The binder covers a surface of the YheU family protein from Catenulispora where β-strands display tyrosines, valines and a tryptophan, with charged loops nearby. It is a 121-residue nanobody, and its three binding loops, CDR1 to CDR3, all reach this patch. Every structure and outcome here is a model prediction, not a measurement.

Target sequence: MDRVDLEALVVRLVDQVQRDGYAVEYEVEDPASLRELLRHEARHRGIRIQTGTVTADERAVWVYRPAEGESPRTSEEAE

Starting binder: QGQLVESGGGLVQPGGSLRLSCADAGDFGVIITYAWYRQAPGKERELVARIRSPGRTDYADFVKGRFTISRDNAKSTLYLQMNSLKPEDTAMYYCARRSIIPSAGETTTYWGQGTRVTVSA

Co-folded model of the target and the binder:
């Protein structure tokens, strides 16, 4: 997937997360890079998200937007 | 507990039909997949059909248009309509749900106890 396609995917997923509260992308070529880009886009938009992969399907990436006041718990959580 | 309860299995003649139901009493996490799996004696459990969020359906090749997976969101019930049943469809059928568990930052798969389908001449 080239950079233009990856950028469009990131925008689409974060748009969906803001609309629906979550999104999932399947058959991701580089899950770690997609997750990093998703976090960057969310930060740019000023929204909080969590991401991860699907157990036994490490090429599926999920994104979740906690409800206001919900306590986030991710590999990115800071104390 | 998140419990999935299958029903609708039974004995049916070849060419017959059955409708399996899966009642999902749990309200845990964000549901991203519902699926039906089956396991015949001496064989590995195999995917039959699934619905992946936001609504994409997938079927195993052996289904060949005979089965239809669907969900009634109002009743929290997953269905498998099985038509043109064949003896090789004889198996235990399992409902499965995959959910994002936000508090744990991970996904989990939940399984039902299964319902038996026997297709016999």
């Amino acid at each position: 997937m080239d950079r233009v396609d990856l950028e469009a995917l990131v925008v689409r997923l974060v748009d969906q997360v803001q609309r629906d509260g979550y999104a999932v992308e399947y058959e991701v070529e580089d899950p770690a890079s997609l997750r990093e880009l998703l976090r960057h886009e969310a930060r740019h938009r000023g929204i909080r998200i969590q991401t991860g992969t699907v157990t036994a399907d490490e090429r599926a990436v999920w994104v979740y937007r906690p409800a206001e006041g919900e306590s986030p718990r991710t590999s990115e959580e800071a104390e | 507990q998140g419990q999935l309860v299958e029903s609708g299995g039974g004995l049916v003649q070849p060419g017959g039909s059955l409708r399996l139901s899966c009642a999902d009493a749990g309200d845990f996490g964000v549901i991203i997949t519902y699926a039906w799996y089956r396991q015949a004696p001496g064989k590995e459990r195999e995917l039959v059909a699934r619905i992946r969020s936001p609504g994409r359906t997938d079927y195993a090749d052996f289904v060949k248009g005979r089965f239809t997976i669907s969900r009634d969101n109002a009743k929290s019930t997953l269905y498998l309509q099985m038509n043109s049943l064949k003896p090789e469809d004889t198996a235990m059928y399992y409902c499965a749900r995959r959910s994002i568990i936000p508090s744990a930052g991970e996904t989990t798969t939940y399984w039902g106890q299964g319902t038996r389908v026997t297709v016999s001449a």

Numbering is sequential along each chain, not by an antibody scheme, and residues are the binder's unless assigned to the target. Each candidate is built on and compared with the current lead, initially the starting binder.

## Candidate 1

With E106W, would the binder hold the target more firmly?

Result: No, less firmly, by prediction. Glu106 in CDR3 only grazes target Trp62. The variant cannot be placed confidently, so contacts do not explain the cost of this bulky ring.

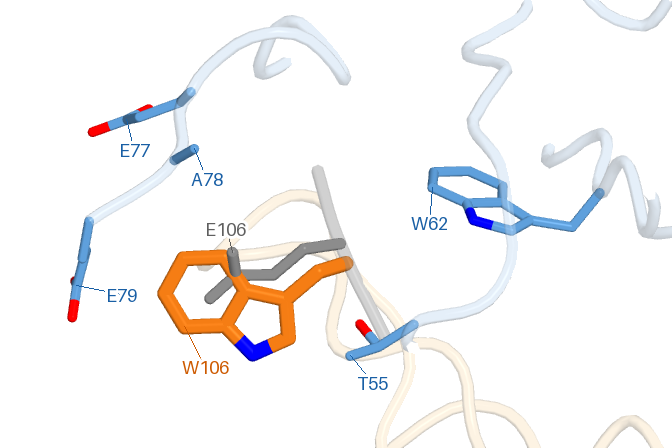
E106W near target Thr55, Trp62 and Glu77, with the old side chain gray, the new one orange and target residues blue. Throughout, dashed lines are the polar contacts of just the one model drawn; the discussion ignores those that don't recur across predictions.

## Candidate 2

Does T107L improve or worsen binding?

Result: It worsens predicted binding. Thr107 in CDR3 rests against target Val54 and Trp62 and hydrogen-bonds to target Thr55. Leucine lacks threonine's hydroxyl, which may matter in this arrangement; no reliable pose emerges.

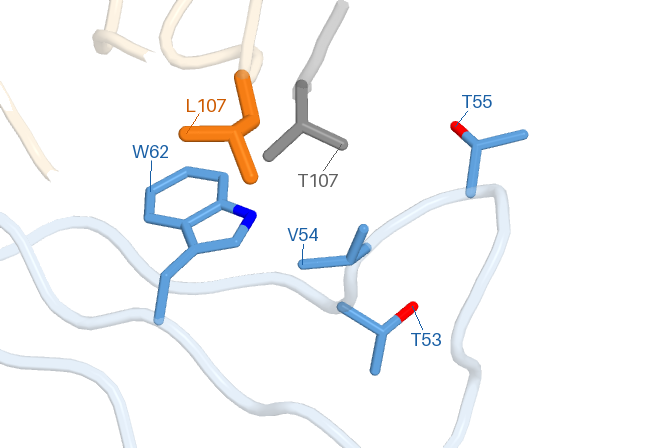
T107L beside target Val54, Thr55 and Trp62.

## Candidate 3

Where does R52D+I100L land relative to the current lead?

Result: Below it, as modelled. Arg52 in CDR2 lies against target Tyr26, and Ile100 in CDR3 against target Trp62. Reversing one's charge and reshaping the other leaves the placement uncertain, and neither can be blamed alone.

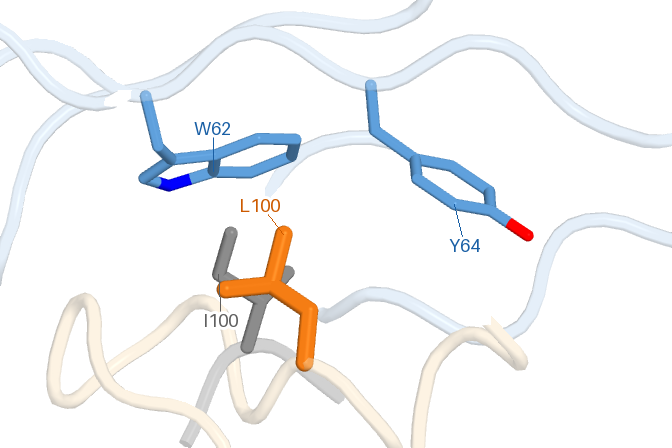
I100L beside target Trp62 and Tyr64.

## Candidate 4

Does the V30I variant hold on more tightly?

Result: Seemingly not; its computed grip stays similar. Either side chain at this CDR1 position touches target Tyr22 and Tyr64, so the extra carbon appears to add little. Val30 stays.

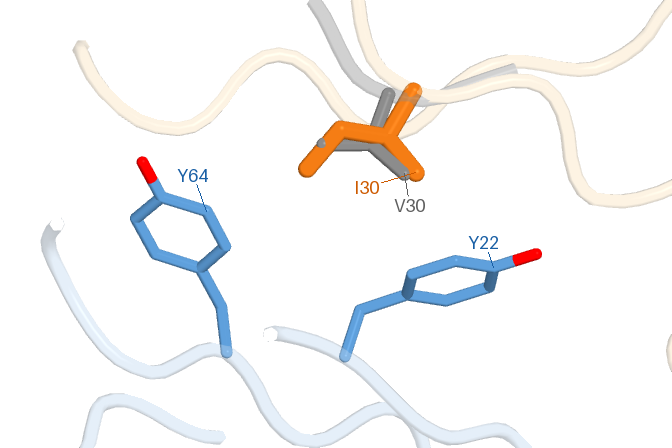
V30I beside target Tyr22 and Tyr64.

## Candidate 5

Does the R52F+T107L variant hold on as well as the current lead?

Result: No, it is predicted to hold less well. It removes the charge beside target Tyr26 and the hydroxyl near target Thr55, and yields no dependable pose. T107L already hurts alone, so phenylalanine's effect is unclear.

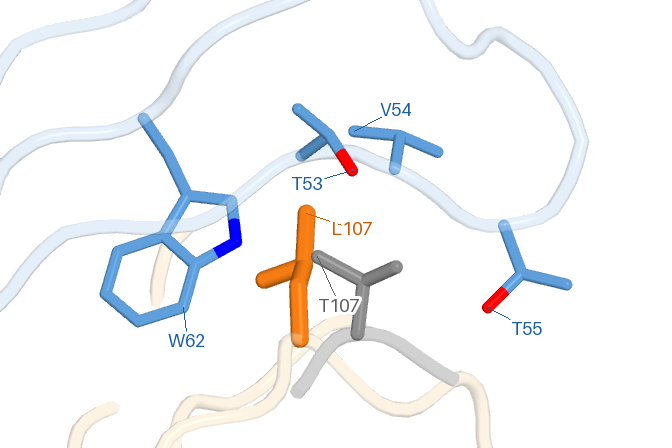
T107L among target Thr53, Val54, Thr55 and Trp62.

## Candidate 6

Would I100V give the binder a firmer hold?

Result: Yes, a far firmer predicted hold, and it becomes the current lead. Valine keeps the contact with target Trp62, while Arg98 in CDR3 gains a salt bridge to target Glu58. The smaller side chain may let the loop settle more favorably.

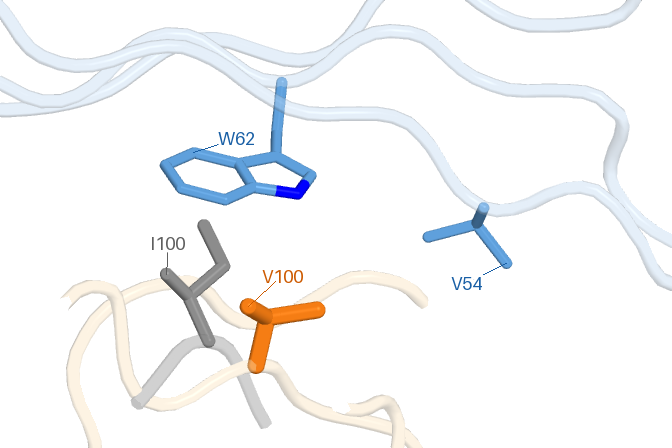
I100V beside target Val54 and Trp62.

## Candidate 7

Is binding improved or worsened by R98H?

Result: Greatly worsened, in the model. Histidine, shorter and mostly neutral, loses the salt bridge to target Glu58 and finds no stable partner. Ile32 in CDR1 also leaves that glutamate. New contacts, from Arg52 to target Asp57 and Arg56 to target Tyr26, do not compensate.

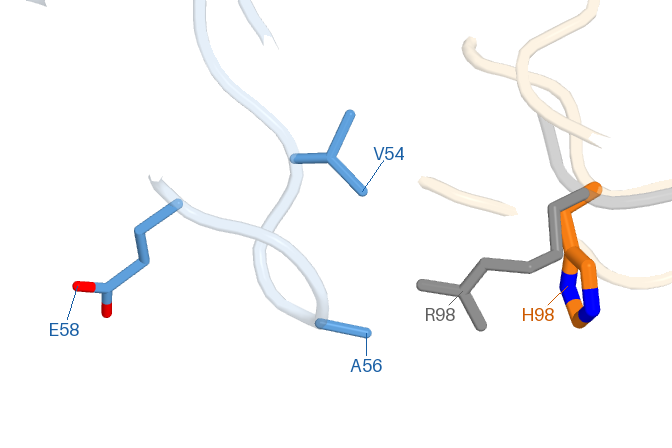
R98H near target Val54, Ala56 and Glu58.

## Candidate 8

Where does G29F+V100I rank against the current lead?

Result: Far below it in predicted binding. Gly29 in CDR1 just brushes target Tyr22, and Val100 sits against target Trp62. The variant has no trustworthy pose. Undoing I100V could account for the drop, so phenylalanine's share is unknown.

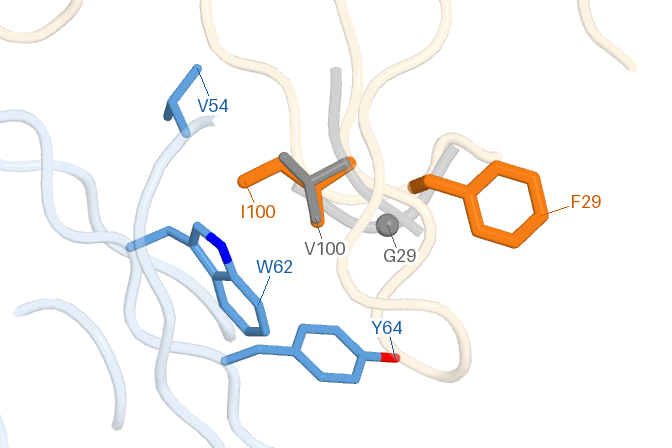
G29F+V100I with target Val54, Trp62 and Tyr64.

## Candidate 9

Does I31W+S53K tighten the binder's grip?

Result: Seemingly not; the modelled grip loosens sharply. Ile31 in CDR1 skims target Tyr22 and Val24, and Ser53 in CDR2 skims target Tyr26. The larger replacements might crowd the interface, but there is no reliable structure to confirm it.

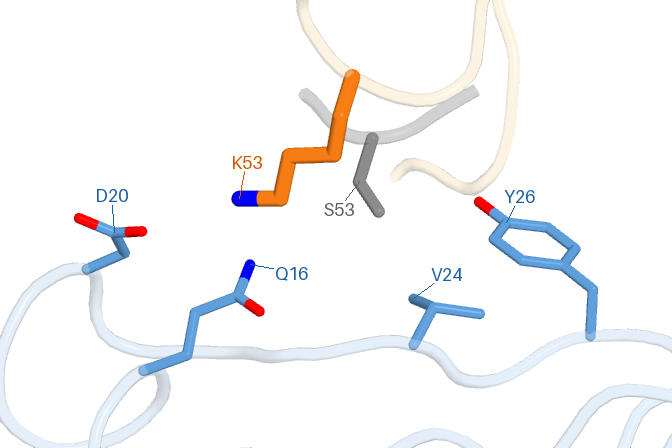
S53K laid onto the earlier design's pose, near target Asp20, Val24 and Tyr26.

## Candidate 10

With I31V+G105F, does the binder hold on as well as before?

Result: No, less well, by prediction. Position 31 still only skims target Tyr22 and Val24. Phe105 in CDR3 presses on target Trp62, which glycine hardly reached, but Ile32 loses target Glu58. Neither substitution's effect is isolated.

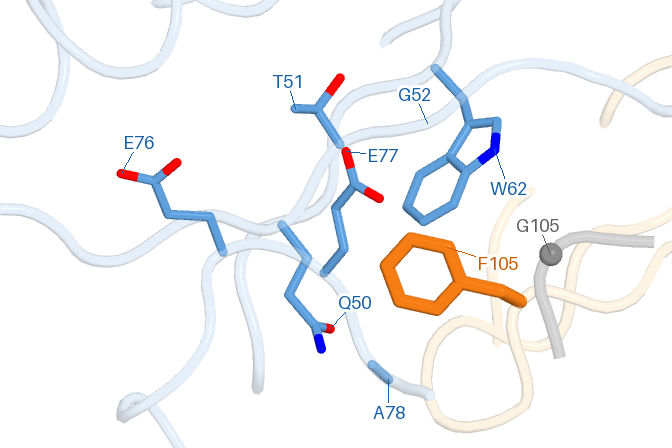
G105F near target Gln50, Gly52 and Trp62.

## Candidate 11

Would the binder hold more firmly with R98N?

Result: No, far less firmly, as computed, and its placement is uncertain. Neutral asparagine cannot form arginine's salt bridge to target Glu58. Together with R98H, this suggests that length and positive charge matter here.

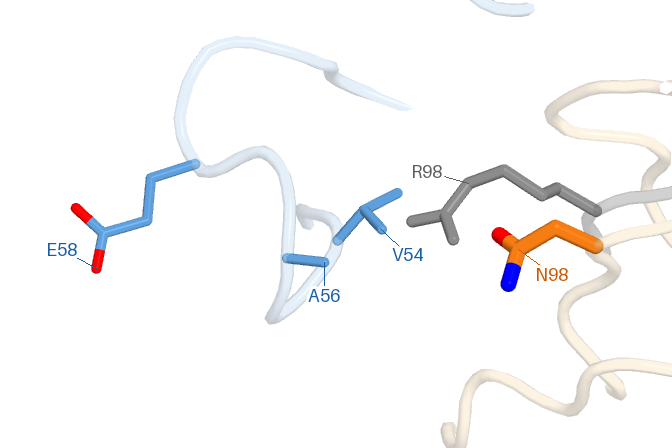
R98N near target Val54, Ala56 and Glu58.

## Candidate 12

Does P54N+A104T improve or worsen binding?

Result: It improves predicted binding, and both substitutions join the current lead. Neither original residue has a lasting contact. Now Asn54 in CDR2 meets target Tyr26, and Thr104 in CDR3 grazes target Arg73. Ser53 gains a backbone hydrogen bond to target Tyr26, though Pro102 leaves target Trp62. Removing proline may free the CDR2 backbone, but the credit belongs to the pair.

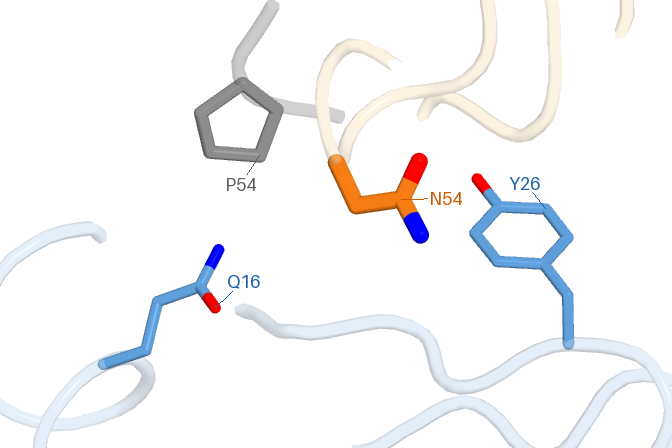
P54N beside target Gln16 and Tyr26.

## Candidate 13

Where does R56Q land relative to the current lead?

Result: On par in the model, so Arg56 stays. This CDR2 position loses its salt bridge to target Glu27, while Ser103 gains a backbone hydrogen bond to target Arg73. The bridge seems dispensable, or its loss is offset.

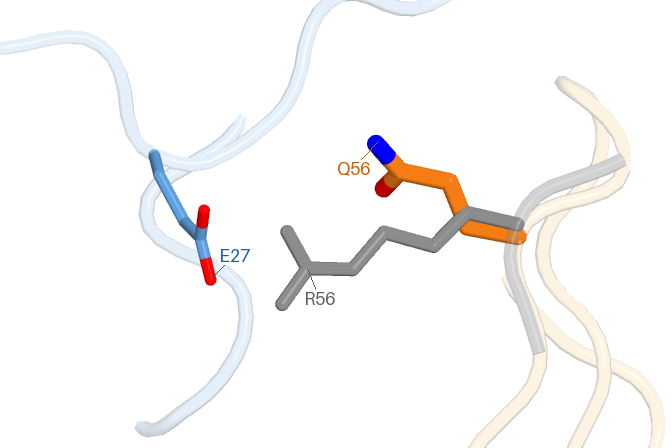
R56Q beside target Glu27.

## Candidate 14

Does the G29M variant grip more tightly?

Result: Seemingly not; its predicted grip is similar, and Gly29 stays. Methionine, like glycine, scarcely reaches target Tyr22. Pro102 regains target Trp62 without evident benefit.

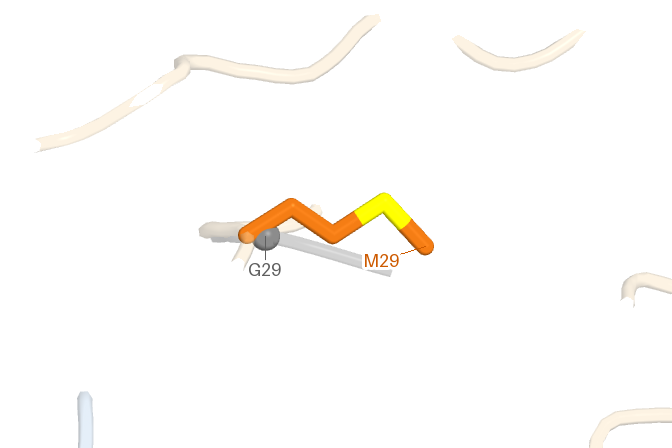
G29M, with no target residue close enough to draw.

## Candidate 15

Does the R52I+G105Q variant hold on as well as the current lead?

Result: No, it is expected to hold less well. Isoleucine keeps arginine's contact with target Tyr26 but not its salt bridge to target Glu27, while Gln105 settles against target Trp62. Ser53 gains contacts with target Tyr26 as Asn54 loses its own. These mixed changes single out no cause.

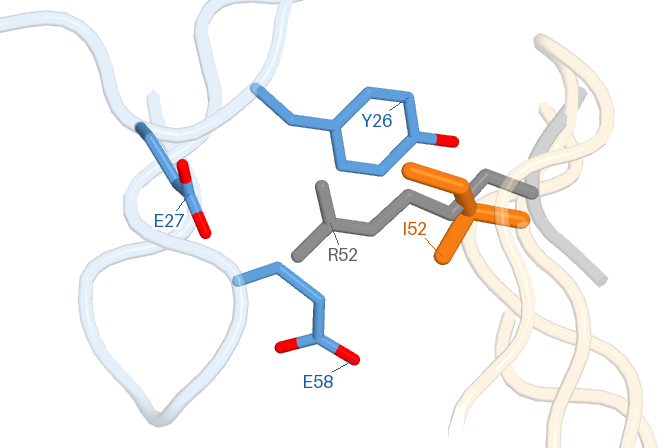
R52I near target Tyr26, Glu27 and Glu58.

## Candidate 16

Would T107L give the current lead a firmer hold?

Result: No, the modelled hold is about the same, and Thr107 stays. Threonine now only brushes target Val54, and leucine makes fuller contact. The earlier hydrogen bonds to target Thr55 are already absent, which may explain why the swap is tolerated this time.

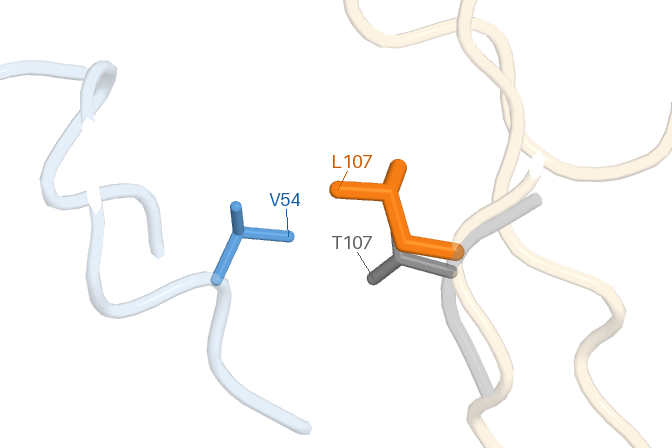
T107L beside target Val54.

## Candidate 17

Is binding improved or worsened by R52H+S53Y?

Result: Neither; the prediction looks neutral, and the pair is not kept. His52 stays against target Tyr26 without the bridge to target Glu27. Tyr53 retains the backbone hydrogen bond to target Tyr26 and reaches target Tyr22, to which Ile31 gains a backbone hydrogen bond. Gains and losses may cancel.

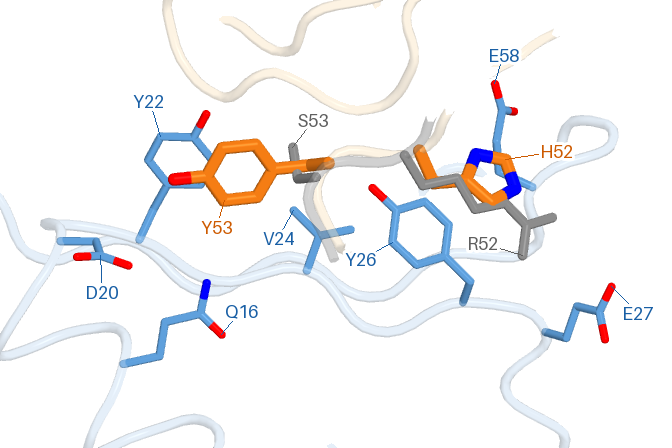
R52H+S53Y near target Tyr22, Val24, Tyr26 and Glu27.

## Which design ranks highest?

Candidate 12, carrying I100V+P54N+A104T, ranks far above the start and has a confidently predicted interface.

Final binder: QGQLVESGGGLVQPGGSLRLSCADAGDFGVIITYAWYRQAPGKERELVARIRSNGRTDYADFVKGRFTISRDNAKSTLYLQMNSLKPEDTAMYYCARRSVIPSTGETTTYWGQGTRVTVSA

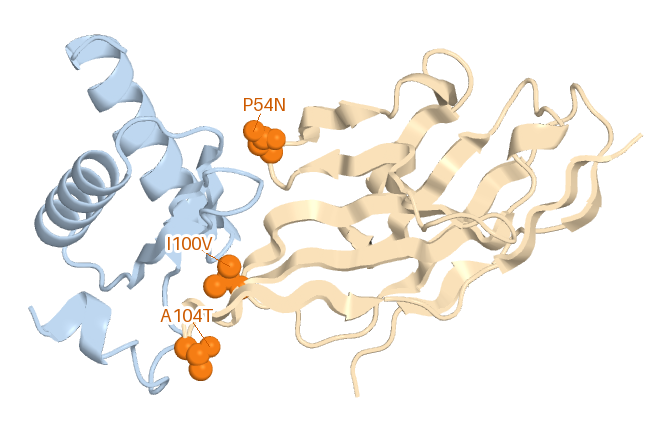
The final complex, target pale blue and binder pale orange, with side chains that differ from the start as orange spheres.

## What does this target want from a binder?

The predictions favor compact nonpolar side chains over the strands: Val30 against target Tyr22, Trp62 and Tyr64, Ile32 against target Val24 and Val54, and Pro102 against target Tyr64. The clearest preference is valine over isoleucine at position 100, against target Trp62.

Polar contacts complete the modelled interface. Ile32 and Ser53 form backbone hydrogen bonds to target Tyr26, which Arg52 and Asn54 also touch, and Thr33 hydrogen-bonds to target Glu58. Arg52 and Arg56 pair with target Glu27, though each bridge is lost in a variant that ranks on par.

The predictions also favor keeping Arg98: both replacements are very costly where it pairs with target Glu58, although it is not among the final design's main contacts. They argue against adding bulk merely for more contact, since larger side chains at positions 29, 30, 31, 53, 105, 106 and 107, often tested in pairs, bring no predicted gain.